The target is a TrmH family RNA methyltransferase from Caulobacteraceae, and the sequence used here may represent a single domain of it. Its binding site combines a largely hydrophobic helical face with a neighbouring β-strand and loops. The binder was a 123-residue nanobody, numbered sequentially along its chain rather than by an antibody convention. All structures and binding outcomes were computed, and none was measured.

Target sequence: MSDFAPPVVILDKPQLAENIGAVARVMANFGLVDLRLVAPRDGWPQDRAWASASGADWVLDDLRVFDSVAEAVSDLE

Starting nanobody: QVQLQESGGGLVQAGDSLRLSCAASGRIDSNTIMGWFRQAPGKEREFVAASFLKDVYADSVKGRFTISRNNAKNTVYLQMNSLKPEDTAVYYCVAFKLERIGSRRVFPVPPYWGQGTQVTVSS

Modelled complex:
Amino acid sequence: MSDFAPPVVILDKPQLAENIGAVARVMANFGLVDLRLVAPRDGWPQDRAWASASGADWVLDDLRVFDSVAEAVSDLE
Amino acid sequence: QVQLQESGGGLVQAGDSLRLSCAASGRIDSNTIMGWFRQAPGKEREFVAASFLKDVYADSVKGRFTISRNNAKNTVYLQMNSLKPEDTAVYYCVAFKLERIGSRRVFPVPPYWGQGTQVTVSS
């Protein structure tokens, strides 16, 4: 019933930076702007992600990193 | 798990058309974003097109490429018209399966990638 708020995309333990970038690129095309990473395996930031996200850099620039899924969803209803 | 198999690549001349197909095994539903990326030699993989609630395209292919999908066959297509030498690349099918947590939160798993199909456009 709360379908009017844009969905938040959460990646749990992502590893490959190009996959994070591909997610961001696709998110931007569908108007999804809130990307959250939980415990990224190779850390964050990683420059290769921006190469995959060409034209969607703001998604990566504004993403947030969390230590757990519980923290990543703590502000969501 | 989803496995993706591309087909339809080949060698063509500038101005020609090709249709790529991507057959998915496993369960593909309306919560799956299907798309295409491509990678030219020595370059990074770049977005081409995706289909979800609507169809979206990279600026470099708008008006020339059309994505479509047949959910009954678990297949997505890329119709490529007016091909140019700069379209030469390995074309990869990609699937992003969204999963729900709570009412509207989604948890994409890592994207699934196909093996790629070569498209070569000679002038």
């Amino acid at each position: 019933m709360s379908d009017f708020a844009p969905p938040v995309v959460i990646l749990d333990k992502p590893q490959l930076a190009e996959n994070i970038g591909a997610v961001a690129r696709v998110m931007a095309n569908f108007g999804l702007v809130d990307l959250r990473l939980v415990a990224p395996r190779d850390g964050w930031p990683q420059d290769r992600a921006w190469a995959s996200a060409s034209g969607a850099d703001w998604v990566l620039d504004d993403l947030r990193v969390f230590d757990s899924v519980a923290e990543a969803v703590s502000d969501l209803e | 798990q989803v496995q993706l198999q591309e087909s339809g690549g080949g060698l063509v001349q500038a101005g020609d058309s090709l249709r790529l197909s991507c057959a998915a095994s496993g369960r593909i539903d309306s919560n799956t974003i299907m798309g295409w990326f491509r990678q030219a030699p020595g370059k990074e993989r770049e977005f081409v097109a995706a289909s979800f609630l609507k169809d979206v395209y990279a600026d470099s292919v708008k008006g020339r490429f059309t994505i479509s999908r047949n959910n009954a066959k678990n297949t997505v297509y890329l119709q490529m018209n007016s091909l140019k030498p700069e379209d030469t690349a390995v074309y990869y099918c990609v699937a992003f399966k969204l999963e729900r947590i709570g009412s509207r939160r989604v948890f994409p798993v890592p994207p699934y990638w196909g093996q790629g199909t070569q498209v070569t456009v000679s002038s």

In the starting model, the nanobody's framework, CDR1 and CDR2 covered the target helix bearing A22, V26 and F30, while CDR3 reached from that helix to the strand at V8–I10. The starting nanobody served as the initial running best. Below, mutated positions belong to the binder and their contact partners to the target.

Design 1 combined S103T and P111L in CDR3, where S103 had grazed D3 and P111 had rested against N19. Its rank was essentially unchanged, and it was set aside. The model could not place it reliably, so its contacts offered no explanation.

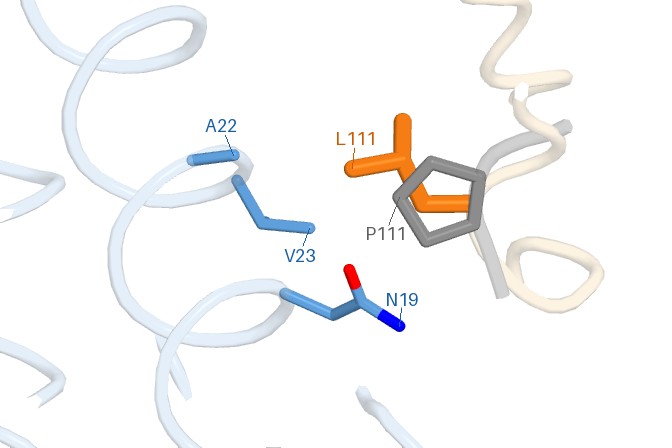
P111L beside target N19, A22 and V23, with the old side chain in gray, the new one in orange and target residues in blue. In every panel, a dashed line is a polar contact in that particular model; the description keeps to bonds found in a majority of the models.

Design 2 introduced F52M and V56L in CDR2 and F96W in CDR3. F52 and V56 had both touched F30, V56 also met N29, and F96 had lain across A22, V23 and V26. The design ranked lower. Its pose was uncertain, although the larger side chains at 56 and 96 may have crowded the helix.

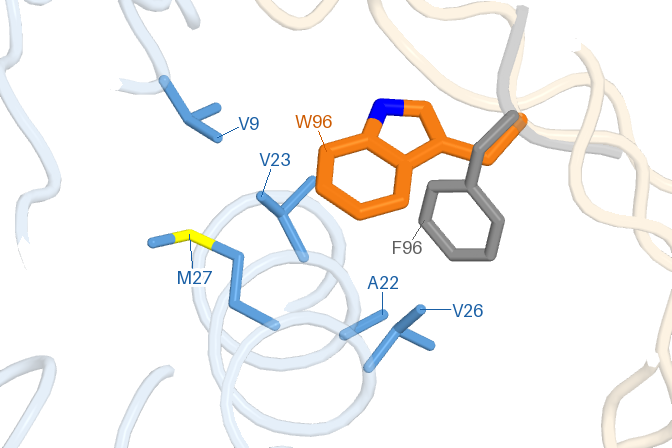
F96W, laid onto the earlier design's pose, near target A22, V23, V26 and M27.

Design 3 paired V56A, at the contact with N29 and F30, with P111L, next to N19. The predicted effect was positive, and this became the running best. A56 retained both partners, while L111 reached V23 as well as N19. Leucine plausibly extended the hydrophobic contact, but it had brought no gain in design 1, so V56A or the combination may have mattered.

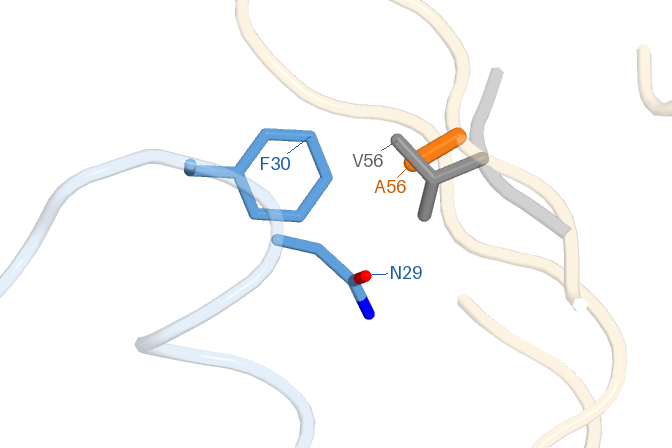
V56A with target N29 and F30.

In design 4, F96D and F107L replaced aromatic residues that, in the running best, covered V23 and V26 and skimmed I10, respectively. Predicted binding was much weaker. No dependable pose emerged, but burying a carboxylate against two valines would be expected to be costly.

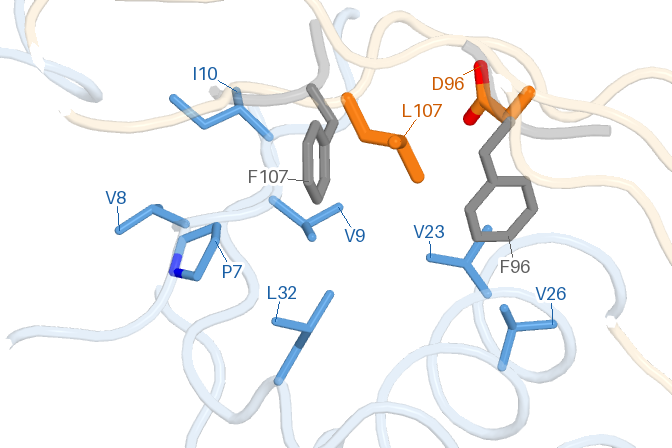
F107L and F96D near target V8–I10, V23 and V26.

Design 5 carried F96L, at the same valine contact, and P108R, replacing a CDR3 proline that only brushed I10. It ranked far higher and became the running best. L96 added M27 to its partners, and R108 formed a salt bridge with D12. Nearby, binder V106 gained V73 and V109 gained V9, although R104 left A5. A better aliphatic fit and the new charge pair could both have contributed.

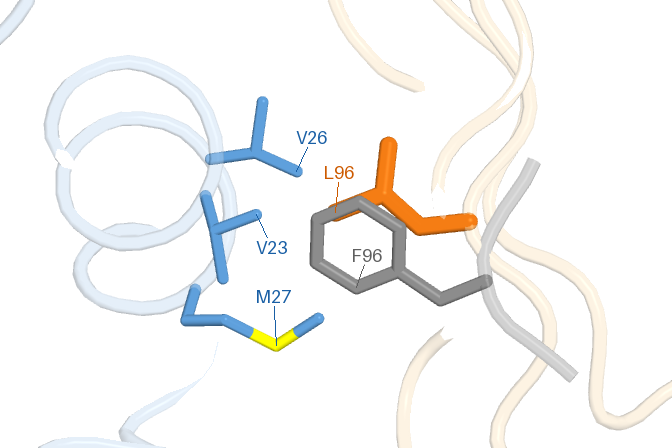
F96L with target V23, V26 and M27.

Design 6 made two conservative mutations, F52L against F30 and R104K at a position now without a stable partner. Predicted binding hardly moved, and neither was kept. L52 still touched F30, suggesting that this contact did not require an aromatic ring.

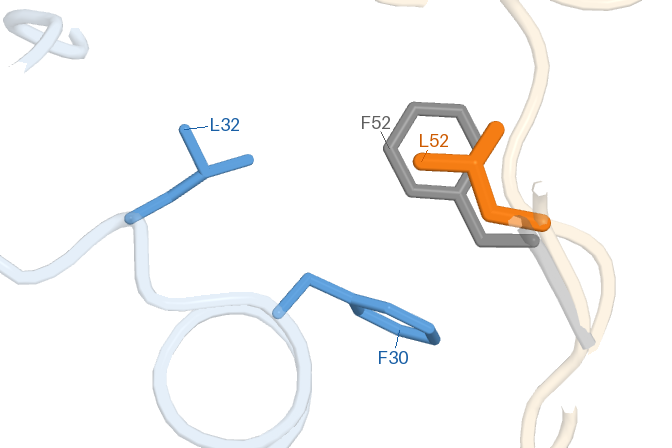
F52L near target F30 and L32.

Design 7 combined V109A and L111P. In CDR3, V109 had contacted V9 and M27 and made a backbone hydrogen bond with I10, while L111 had lain against V23. By the model, the design was far less likely to bind. A109 kept only the backbone bond, P111 merely grazed D12, and binder L96 also lost V23. Uncovering this hydrophobic part of the helix was a plausible cause.

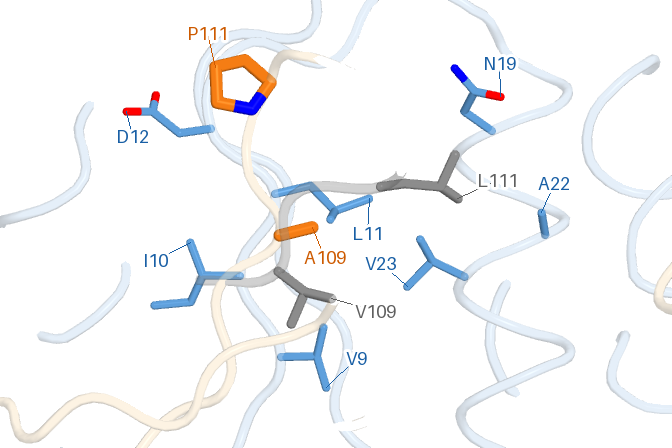
V109A and L111P near target V9–D12, N19 and V23.

Design 8 applied I33L to a CDR1 residue touching V26, M27 and F30, and R108Y to the partner of D12. The predicted effect was strongly negative. L33 no longer reached M27, Y108 settled against I10 and V69, and binder L96 lost both helix valines. The tyrosine's packing apparently could not offset the missing salt bridge and looser helix contact.

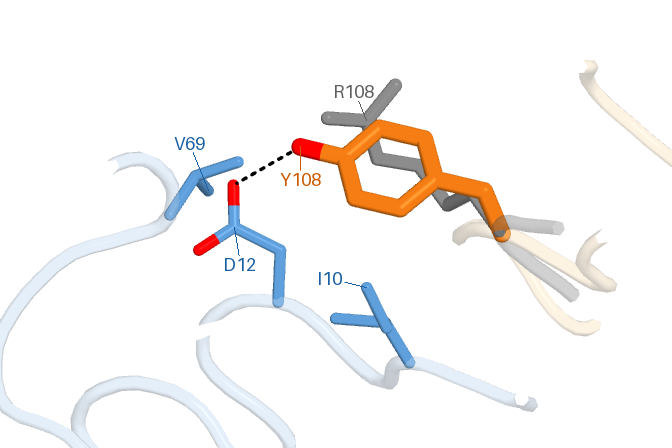
R108Y with target I10, D12 and V69.

Design 9 brought together L98H and R105Y in CDR3. L98 had lightly touched M27 and L32, whereas R105 had packed against A5, hydrogen-bonded to its backbone and paired backbone to backbone with V8. The design ranked far lower. The pose shifted, H98 found no consistent partner, and Y105 kept the V8 bond but exchanged A5 for P7. Either the more polar residue at 98 or the loss of arginine could have unsettled the loop.

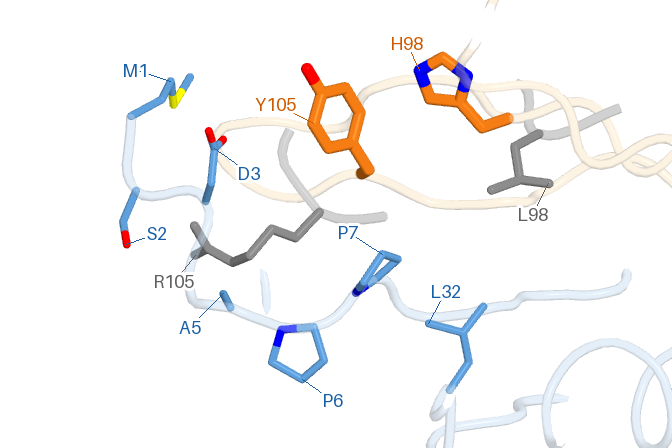
R105Y and L98H near target A5, P6, P7 and L32.

Design 10 contained L98F, I101A and L111I, all in CDR3. L98 had made marginal contact with M27 and L32, as had I101 with I10 and V69, and L111 had covered V23. Predicted binding was weaker. F98 reached V9 and L32, but A101 lost contact and I111 met N19 instead of V23. As in design 7, the lower rank accompanied the loss of V23, suggesting that leucine's shape suited position 111.

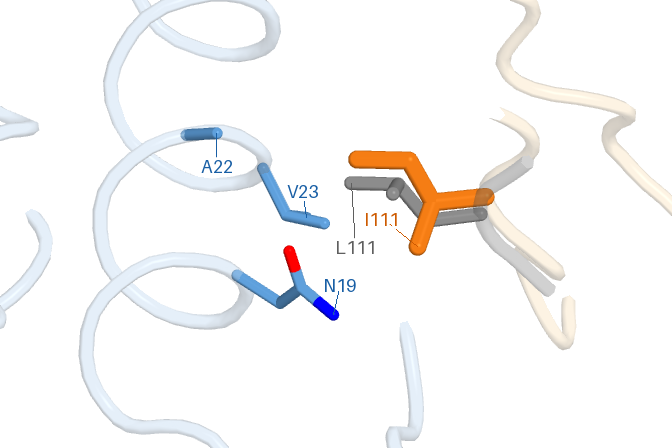
L111I with target N19, A22 and V23.

Design 11 tested L96Y, against V23, V26 and M27, together with R105Q, against A5 and V8. Its rank fell sharply. Y96 lost M27, and Q105 retained only the backbone bond to V8. Glutamine may have been too short to reach A5, and tyrosine too bulky for the helical face.

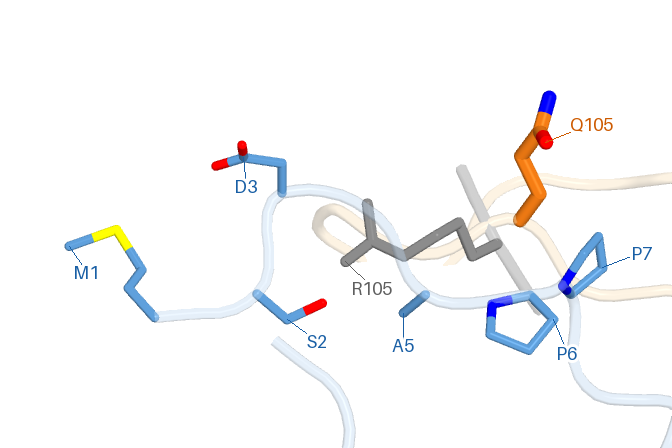
R105Q near target A5, P6 and P7.

Design 12 joined R104E, at a position with no lasting contact, to R105F, at the contact with A5 and V8. The model rated it much less likely to bind. E104 remained unpaired, while F105 kept the V8 bond and lay against F4. Every replacement of R105 had lost A5, implicating the arginine side chain, although none was made alone. Here, the added negative charge may also have been unfavorable near the target's acidic N-terminus.

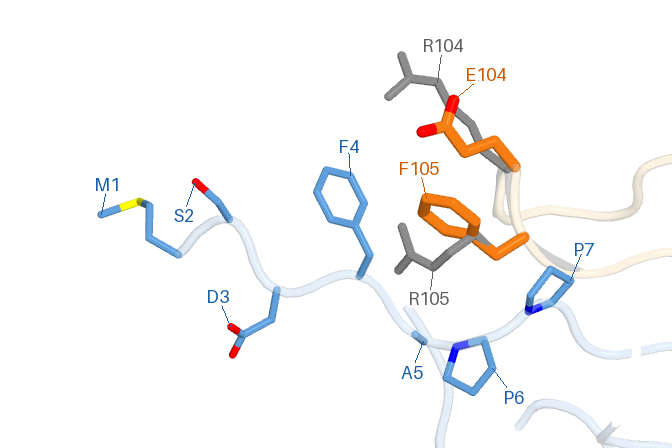
R105F and R104E near target D3, F4 and A5.

Design 13 altered CDR2 with S51I, F52I and A56H. S51 had grazed F30, F52 had packed against it, and A56 had touched both N29 and F30. The predicted effect was markedly negative. These contacts persisted and H56 added a hydrogen bond to the N29 backbone, though binder K54 lost F30. The contacts explained little of so large a decline, but crowding was possible.

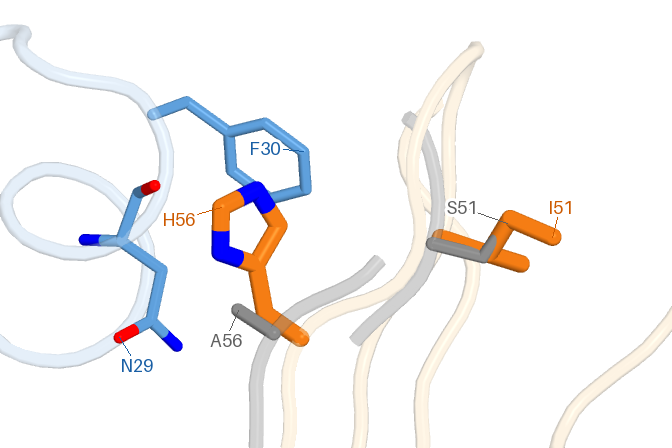
A56H and S51I with target N29 and F30.

Design 14 combined M34L, at a CDR1 position with no regular target contact, and V109A, which shortened the residue touching V9, I10 and M27. It ranked higher and became the running best. L34 remained off the interface and A109 only skimmed V9, I10 and L11, so the contacts did not explain the gain. The tolerance of alanine here pointed to L111P as the likelier liability in design 7.

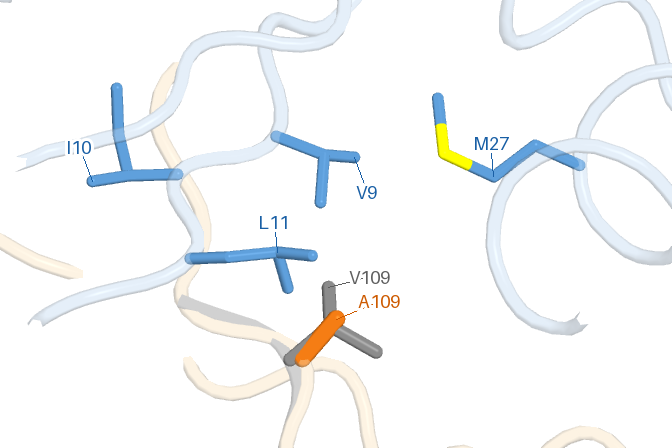
V109A near target V9, I10, L11 and M27.

Design 15 introduced E99V, I101L and S103T in CDR3. Of the original residues, only I101 had touched the target with any regularity, glancing off I10 and V69. The predicted effect was neutral, and the running best stood. L101 brushed V69 and the others remained unengaged, consistent with peripheral roles.

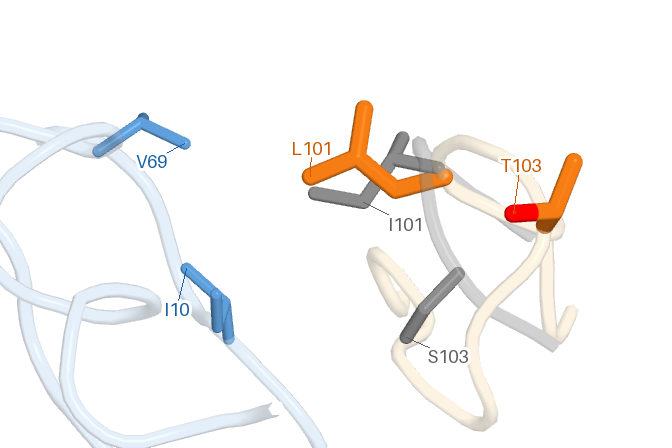
I101L and S103T near target I10 and V69.

Design 16 carried K54R in CDR2, where lysine had rested on F30, along with S103T and P110S at CDR3 positions lacking stable partners. Predicted binding was stronger, and all three were kept. R54 preserved the F30 contact and hydrogen-bonded to the N29 backbone, while binder A109 regained a backbone bond with I10. The guanidinium group may suit the exposed carbonyls at the helix end, and removing the proline may have eased strand pairing.

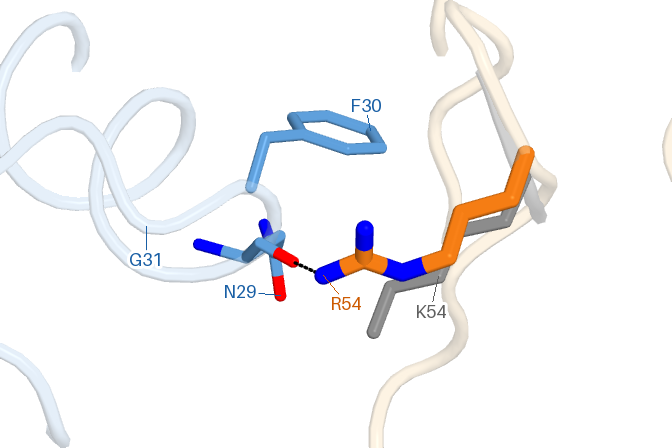
K54R with target N29, F30 and G31.

Design 16 was the best overall, ranking far above the start with a confidently predicted interface. It carried M34L, K54R, V56A, F96L, S103T, P108R, V109A, P110S and P111L.

Final nanobody: QVQLQESGGGLVQAGDSLRLSCAASGRIDSNTILGWFRQAPGKEREFVAASFLRDAYADSVKGRFTISRNNAKNTVYLQMNSLKPEDTAVYYCVALKLERIGTRRVFRASLYWGQGTQVTVSS

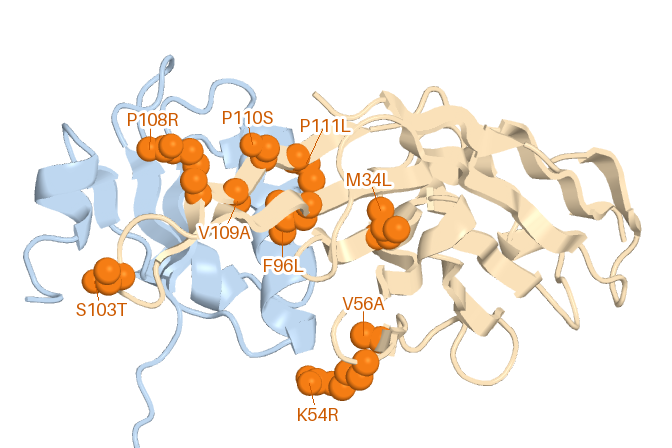
The final complex, with the target in pale blue, the binder in pale orange and side chains that differ from the start as orange spheres.

For this target, the predictions favor a binder that covers the helix with fitted hydrophobic side chains and pairs its CDR3 backbone with target V8 and I10. Leucines at binder positions 96 and 111 suited the V23–V26 patch, supported by I33, F37 and F47 along the helix and W113 at N19 and A22. Target F30 was best surrounded by a hydrophobic residue at 52, a small one at 56 and arginine at 54. Polar anchors completed the modelled interface, with binder R105 meeting the target's A5 backbone, R108 pairing with D12 and E44 with R48. Because mutations came in groups, these individual roles remain inferences. The predictions argue against charge or larger aromatics at 96, proline or isoleucine at 111, bulk at 56, and replacing the arginine at 105 or 108.